Substitutions in a minibinder against Coq4

The target is the coenzyme Q (ubiquinone) biosynthesis protein Coq4 from Cyanophyceae.

Target sequence: MLFSPPSPTKVQRFLDLIDRLSDALGASVPPFVNLEELRSLPVGTLGHAWAESLDRHHLAPFTTGPRRKQLHDGIHVLTGYGTDPIGEAEVQAFLLGSKFRPVHLVLGLGLLNAIAHQHPSWQMVKTRLWNAYDRGRRSSFDVDRWEPEHLWSVPLEEVQRYYRL

Starting binder sequence: SDSDSDSMSDEEALRRALAILEGGEQVEFGYRSGEYPGPEMEKIFDLFEKVYNKYLPNVDSDSEEEKMKKLKKFVREFVREAEKLQ

Co-folded model of the target and the binder:
């Protein structure tokens, strides 16, 4: 065990099977995040901020599965929400607000319910999630139409301003 | 008829399968951020693997028509059994 006591094997096998399902459905896309390439961009650009965020958090980019999965880290960069569990929940609330999708109310949200119940300060979490939802609702962001690979060199602040973030 | 009540359209099967993918992405994001699954989520993972291996173990080599038939069986059983664990 490297850093914490685990059940990583079941989660990893589940996630491997999820990737295989994605491939079988034809939902997977080629990777479009190249960390070395993004690191070389000017400071303050979307691409550099994306690489800097991954490096700061010691995270590898998502390079498998559907486009929406591979876009995920960019949403943290655009919104500024952290990569901790509450920050991940803020990203989900933001996305729900920007484009309401009932699919979150089916199996996907059920799988996340246990994760959310582990947080002891639920009242504070509710306020942050509501604020993230409201921010998404007021934004013009649509993750289904987002093509950040064509915006790598654009200053992050300009991208944020365009989406009313 | 009763047998027809178990039928699922291709479109509905795809919608449910895509919802399952999105749920898996949420699990992946949470796990990467330090959320560890509890015993309730481990039951879901075990169920997913069991039903996946029952219907989809060689799906990559199937025709598109065979893939859809197997996907419908997978989605129907997984959703039904997962609801029992909730």
């Amino acid at each position: 065990m490297l850093f914490s006591p685990p059940s990583p094997t079941k989660v990893q096998r589940f996630l491997d099977l999820i990737d295989r399902l994605s491939d079988a459905l034809g939902a997977s896309v080629p990777p479009f995040v190249n960390l070395e390439e993004l690191r070389s961009l000017p400071v303050g650009t979307l691409g550099h901020a994306w690489a800097e965020s991954l490096d700061r958090h010691h995270l590898a980019p998502f390079t498998t599965g559907p486009r929406r999965k591979q876009l995920h880290d960019g949403i943290h960069v655009l919104t500024g929400y952290g990569t901790d569990p509450i920050g991940e929940a803020e990203v989900q609330a933001f996305l729900l607000g920007s484009k309401f999708r009932p699919v979150h109310l089916v199996l996907g949200l059920g799988l996340l319910n246990a994760i959310a119940h582990q947080h002891p300060s639920w009242q504070m979490v509710k306020t942050r999630l509501w604020n993230a939802y409201d921010r998404g609702r007021r934004s013009s962001f649509d993750v289904d139409r987002w093509e950040p690979e064509h915006l790598w060199s654009v200053p992050l602040e300009e991208v944020q301003r365009y989406y009313r973030l | 008829s009763d047998s027809d009540s178990d039928s699922m359209s291709d479109e509905e099967a795809l919608r449910r399968a895509l919802a399952i993918l999105e749920g898996g992405e949420q699990v992946e994001f949470g796990y990467r951020s330090g959320e560890y699954p509890g015993p309730e989520m481990e039951k879901i993972f075990d169920l997913f693997e069991k039903v996946y291996n029952k219907y989809l173990p060689n799906v990559d080599s199937d025709s598109e028509e065979e893939k859809m038939k197997k996907l419908k069986k997978f989605v129907r059983e997984f959703v039904r059994e997962a609801e029992k664990l909730q």

No measurement backs the structures or binding outcomes below; all are computed predictions.

Design 1 carries E25D and E42K. Its predicted binding strength is far lower than for the starting binder, which remains the incumbent, or best design so far. Binder Glu25 originally rests against target Lys69, and binder Glu42 against target Lys10. The variant cannot be placed reliably on the target. Aspartate shortens one side chain and lysine puts a positive charge beside another, so either could be responsible.

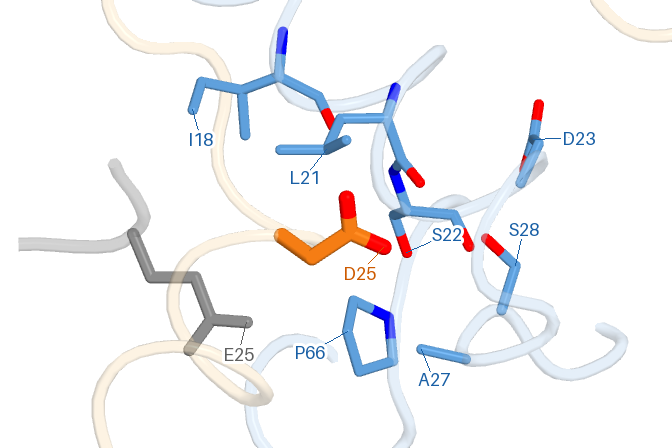
E25D on the incumbent's pose, with the old side chain gray, the new one orange, and target residues including Ile18, Ser22 and Pro66 blue. Dashes in these pictures mark polar contacts in a single prediction; a bond that most other predictions lack is treated as absent in the text.

Design 2 puts R32V and S33D on the binder: predicted binding is sharply down against the incumbent. Binder Arg32 lies along target Leu59 and Phe62 and forms a salt bridge with Asp73, while binder Ser33 touches target Asp84. No dependable complex emerges. Valine cannot make that bridge, and the new aspartate may be repelled by target Asp84.

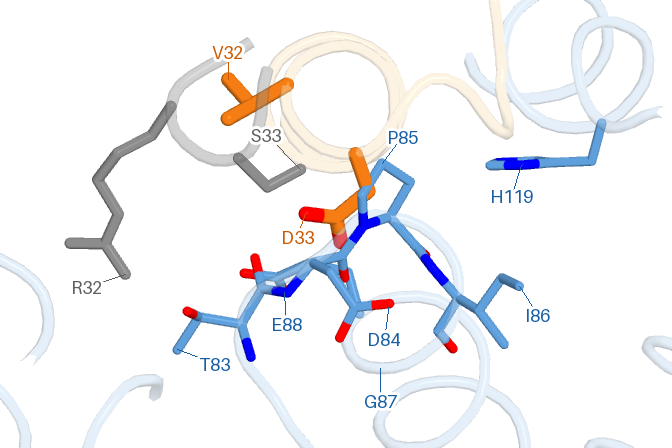
R32V and S33D on the incumbent's pose, with target Asp84, Pro85 and Glu88.

Design 3 combines S33Q and Y52E. The expected effect on affinity is strongly detrimental. The binder adopts a different pose, in which its Gln33 only grazes target Lys99, Arg101 and Asp144. Binder Tyr52 had covered target Leu17 and Leu21; its glutamate replacement instead hydrogen-bonds to target Trp122 and pairs with Lys126. A carboxylate probably suits the leucine surface poorly, and new polar contacts elsewhere need not mean a better interface.

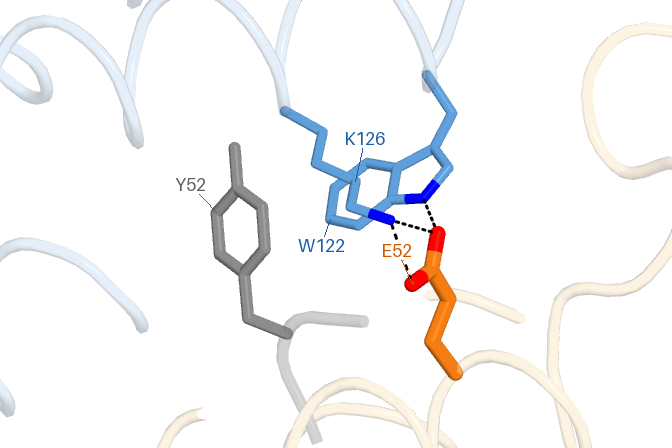
Y52E with target Trp122 and Lys126, the incumbent overlaid on the variant's pose.

Design 4 looks at E28S with E42Q. The predicted call is greatly reduced binding. Binder Glu28 normally contacts target Leu15 and Phe62 and forms a salt bridge with Lys69. The variant has no trustworthy placement. Both substitutions remove a negative charge near a target lysine, and serine also offers less surface, which may account for the drop.

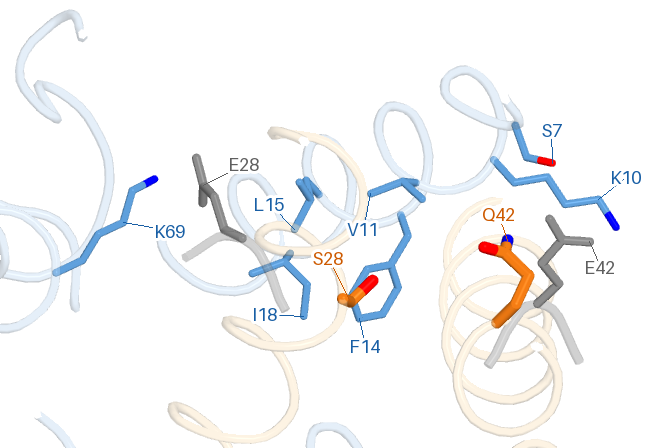
E28S and E42Q on the incumbent's pose, with target Lys10, Leu15 and Lys69.

In design 5, E28N and E42Y leave a much weaker predicted binder. Again no bound arrangement is convincing. Asparagine is shorter than glutamate and cannot form the salt bridge to target Lys69, while tyrosine sets a neutral ring by target Lys10. The lost acids remain a plausible cause, though their roles cannot be separated.

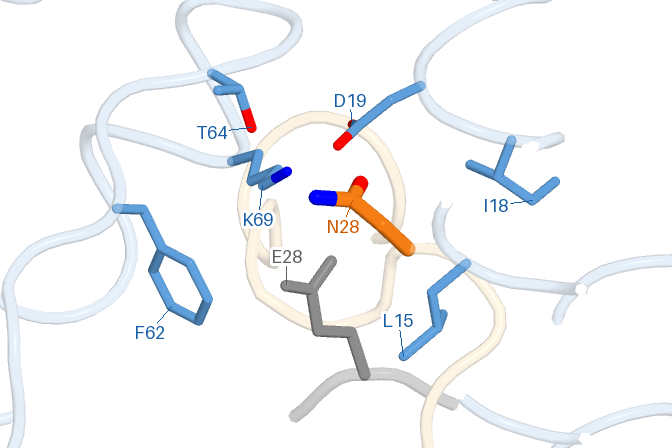
E28N on the incumbent's pose, with target Leu15, Phe62 and Lys69.

Design 6 carries E22D and F74E. Computed binding strength is far below the incumbent's. Binder Glu22 forms a salt bridge with target Arg101, whereas binder Phe74, in helix 3, just brushes target Leu21. The variant's position is unresolved. Aspartate may not reach as well, and replacing a large hydrophobic residue with a charge could disturb the binder's own fold.

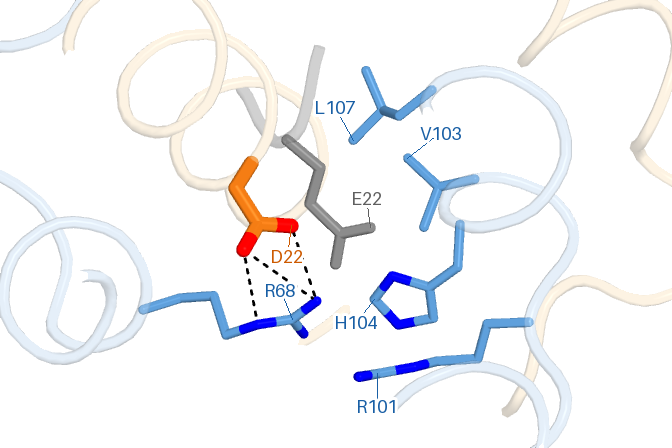
E22D with target Arg68, Arg101 and Val103.

Design 7 puts E42H and F48Y on the binder: modelled binding is steeply down. Binder Phe48, in helix 2, sits among target Phe14, Leu17 and Ile18, and the variant finds no reliable fit. A tyrosine hydroxyl may be costly to bury in that nonpolar patch, but the acid beside target Lys10 disappears too.

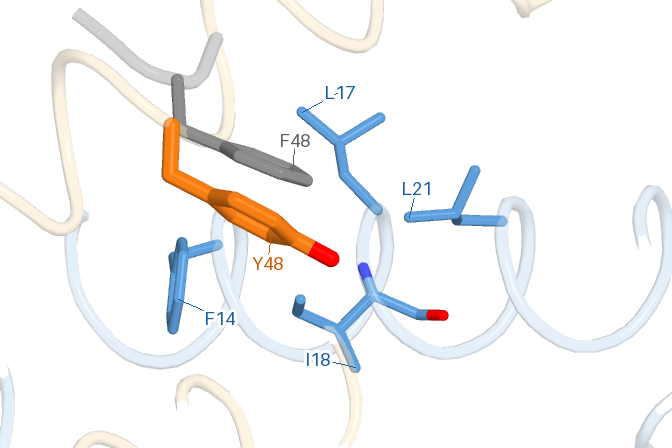
F48Y on the incumbent's pose, with target Phe14, Leu17, Ile18 and Leu21.

Design 8 combines S33I and E49W. The predicted effect on affinity is severely detrimental. Binder Glu49 pairs with target Arg13 and leans on Leu17. With no credible complex to inspect, the likely costs are a lost salt bridge and crowding, from the tryptophan or from the branched isoleucine beside target Asp84.

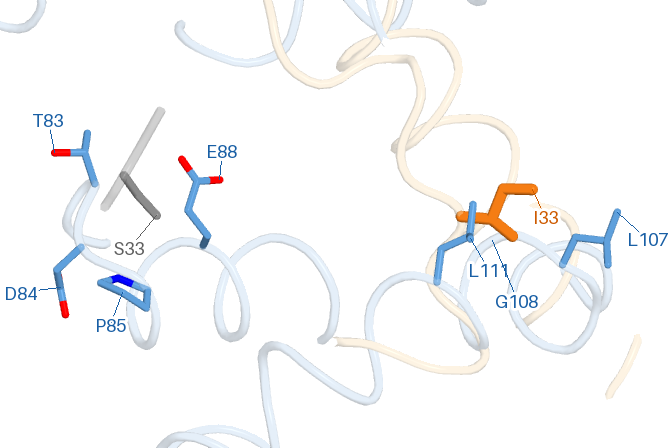
S33I on the incumbent's pose, with target Asp84, Pro85 and Glu88.

Design 9 looks at V59T with F74W. The predicted call is a large reduction in binding. Binder Val59, in a loop, touches target Ala24, and the variant cannot be positioned with confidence. Such modest contacts do not explain the loss. The larger ring at binder position 74 might strain the helical bundle.

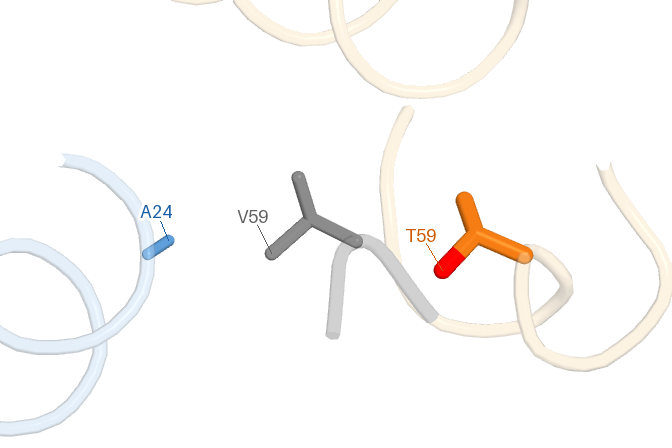
V59T on the incumbent's pose, with target Ala24.

In design 10, D60E and K67V leave a binder expected to be far weaker. Binder Asp60 only skims target Arg20 and Ala24, and binder Lys67 hardly reaches that same alanine. The variant has no well-defined pose, and these marginal contacts do not show why.

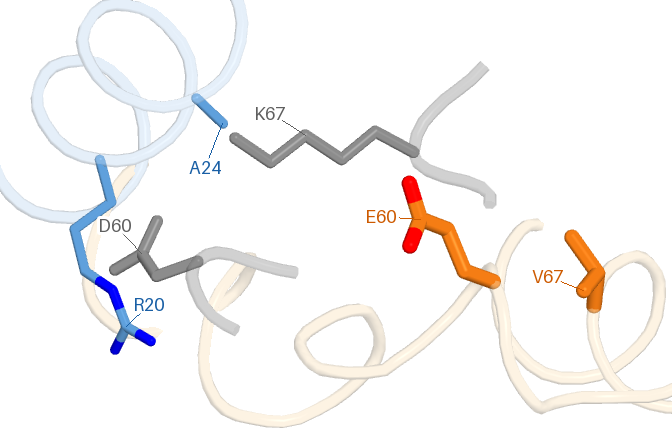
D60E and K67V on the incumbent's pose, with target Arg20 and Ala24.

Design 11 carries E28V and P37F. Predicted binding strength is lower than for the incumbent. Binder Val28 keeps contact with target Leu15 and Phe62 but loses the bridge to Lys69. In the binder loop, Phe37 meets target Val11 as proline did. Elsewhere binder Glu25 gains target Arg68, binder Tyr31 gains target Leu15, and binder Phe29 loses target Phe62. Retained nonpolar contact may make this loss milder than those with serine or asparagine, although binder Glu42 is also intact here.

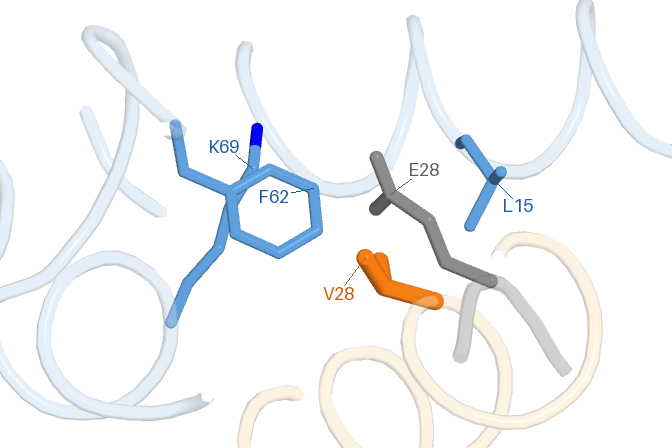
E28V with target Leu15, Phe62 and Lys69.

Design 12 puts E25M and F45Y on the binder: predicted binding is up, and both substitutions pass into the new incumbent. Binder Met25 stays against target Lys69 and adds Pro66. Binder Tyr45 keeps the phenylalanine's contacts with target Lys10, Val11 and Phe14. A long, uncharged side chain at binder position 25 may suit the proline ring and the lysine's hydrocarbon stem, consistent with the short aspartate in design 1 faring badly. Neither substitution is tested alone, however.

Other contacts shift too. Binder Leu21 trades target Leu21 and Leu25 for Pro66, binder Phe29 and Ser33 gain target Arg68 and Pro85 respectively, and binder Val59 eases away from target Ala24.

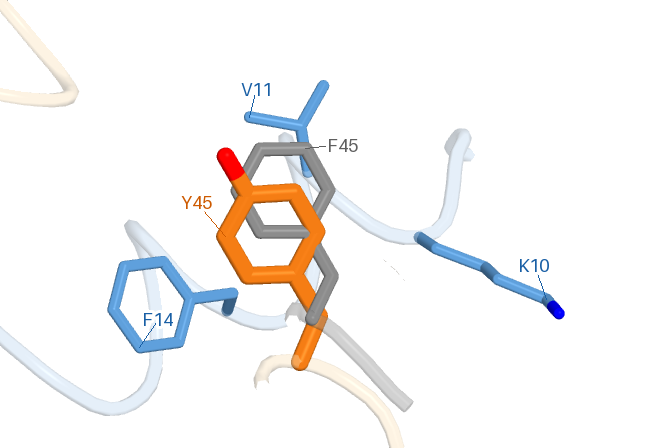
F45Y with target Lys10, Val11 and Phe14.

Design 13 adds E22K and R32M. The expected effect on affinity is strongly detrimental. In this incumbent binder Glu22 only grazes target Val103, while binder Arg32 still bridges to target Asp73. The variant yields no believable placement. Methionine could cover target Leu59 and Phe62 but, like valine earlier, lacks the charge. The new lysine may also be unwelcome near target Arg68 and Arg101.

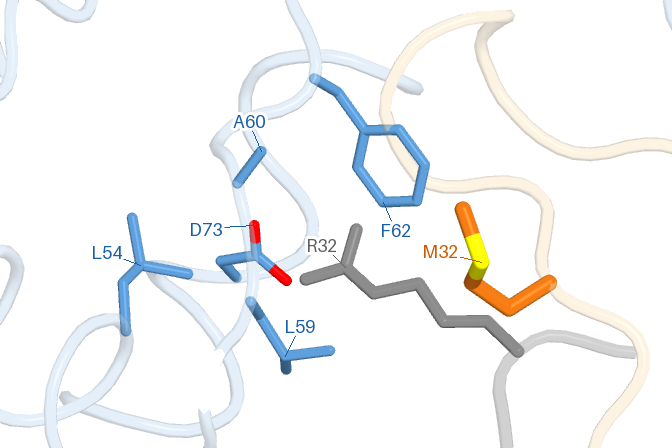
R32M on the incumbent's pose, with target Leu59, Phe62 and Asp73.

Design 14 looks at E28R with E49D. The predicted call is much reduced binding. Binder Glu28 sits near the like-charged target Asp19 but pairs with Lys69. The pose now changes: binder Arg28 lies against target Leu59 and Phe62 and hydrogen-bonds to the Ala60 backbone. Binder Asp49 keeps the bridge to target Arg13 but loses Leu17. Charge reversal beside target Lys69 and the shorter acid could both contribute.

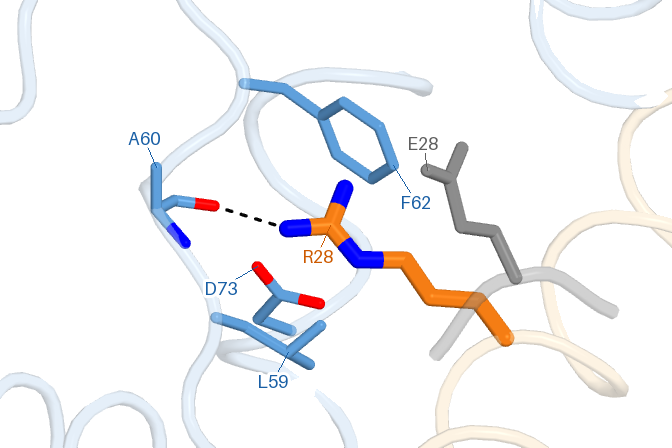
E28R with target Leu59, Ala60, Phe62 and Asp73, the incumbent overlaid on the variant's pose.

In design 15, Y52R and V59Y leave a far weaker predicted binder. Binder Tyr52 spans target Leu17, Arg20 and Leu21, while binder Val59 scarcely meets target Ala24. The variant's binding mode is uncertain. Arginine may be repelled by target Arg20. Since designs with either charge at binder position 52 fare poorly, the aromatic ring probably matters, though each includes a second substitution.

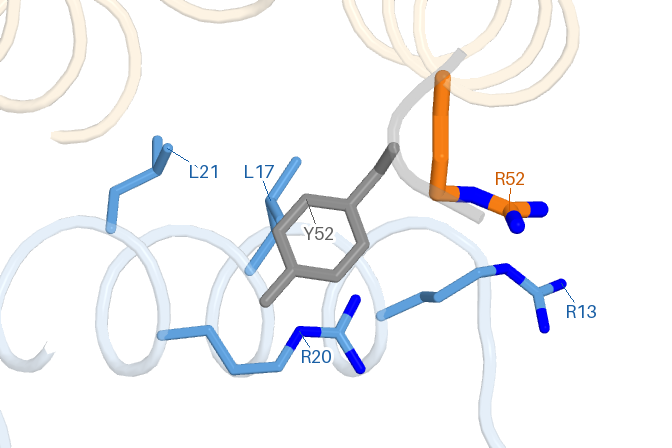
Y52R with target Arg13, Leu17, Arg20 and Leu21.

Design 16 carries Q26M and F29V. Computed binding strength is higher than for the incumbent, and both are kept. Binder Gln26 had hydrogen-bonded to target Gln92 and touched Leu107; methionine gives up that bond and lies against target Glu88, Leu107 and Leu111. Binder Val29 retains target Phe62 and His72 but releases Arg68 and Lys69. Methionine plausibly suits the leucines, and the smaller valine may let helix 1 settle differently, so the credit belongs to the pair.

Along that helix, binder Ala19 gains target Val103, and binder Leu21 returns to target Leu21 and Leu25. Binder Leu21 and Met25 both leave target Pro66, suggesting that contact is dispensable, and binder Ser33 leaves target Asp84.

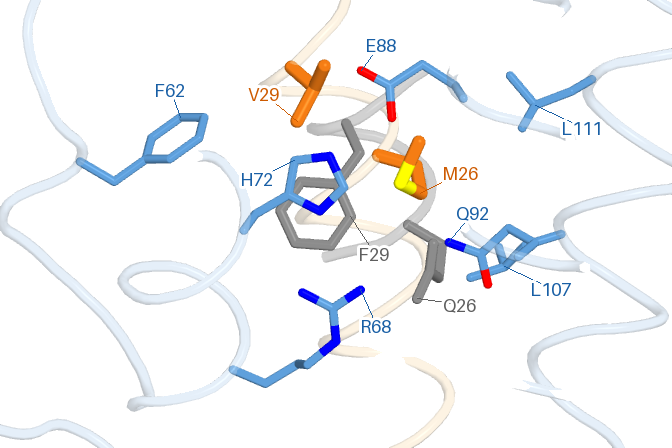
F29V and Q26M with target Phe62, His72, Gln92, Leu107 and Leu111.

Design 17 puts G30F and D60L on the binder: predicted binding is about flat, and the incumbent stays. Binder Gly30 has no lasting target contact, whereas phenylalanine reaches target Pro85 and Leu111. Binder Leu60 rests on target Asp23 and Ala24, where aspartate only brushed the alanine. Meanwhile binder Met26 loses target Leu107, which may offset the additions.

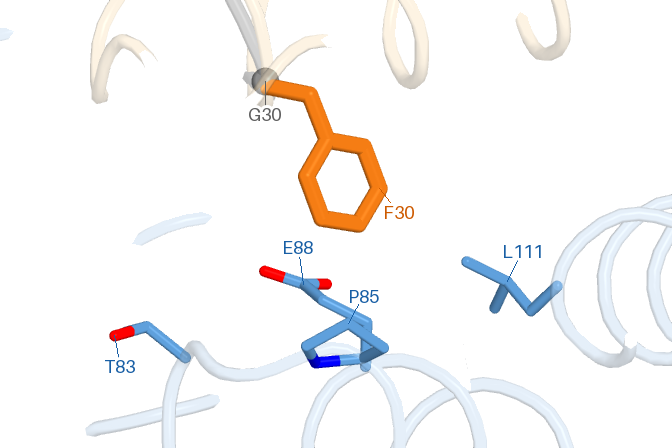
G30F with target Thr83, Pro85, Glu88 and Leu111.

The best overall is design 16, which carries E25M, Q26M, F29V and F45Y. Its interface is modelled with confidence, and it is predicted to bind far better than the start.

Final binder sequence: SDSDSDSMSDEEALRRALAILEGGMMVEVGYRSGEYPGPEMEKIYDLFEKVYNKYLPNVDSDSEEEKMKKLKKFVREFVREAEKLQ

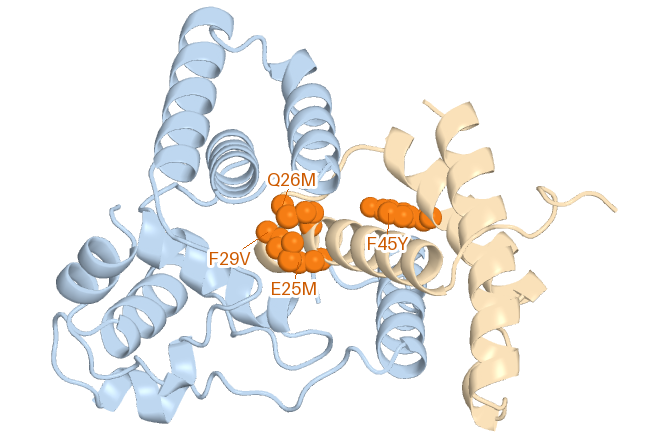
The final complex, target pale blue and binder pale orange, with side chains that differ from the start as orange spheres.

Against this target, the predictions favor a nonpolar face on two binder helices, edged with matched charges. On helix 1 they favor binder Met25 against target Arg68, Lys69 and His72, binder Met26 against target Leu107 and Leu111, and a compact binder Val29 by target Phe62. Binder Leu21 and Val27, with the aromatic Tyr45, Phe48 and Tyr52 of helix 2, cover the hydrophobic stripe from target Val11 to Leu25.

The favored salt bridges, binder residue first, are Glu22 with Arg68 and Arg101, Glu28 with Lys69, Arg32 with Asp73, Asp46 with Lys10, and Glu49 with Arg13. Binder Glu42 beside target Lys10 also appears worth keeping. The predictions disfavor shortening, neutralizing or reversing the charged residues tested among these, putting a charge at binder position 52, and replacing binder Ser33 or Phe74. Extra hydrophobic bulk at binder positions 30 and 60 brings no expected gain. Because every design changes two residues together, each preference at a single position remains an inference.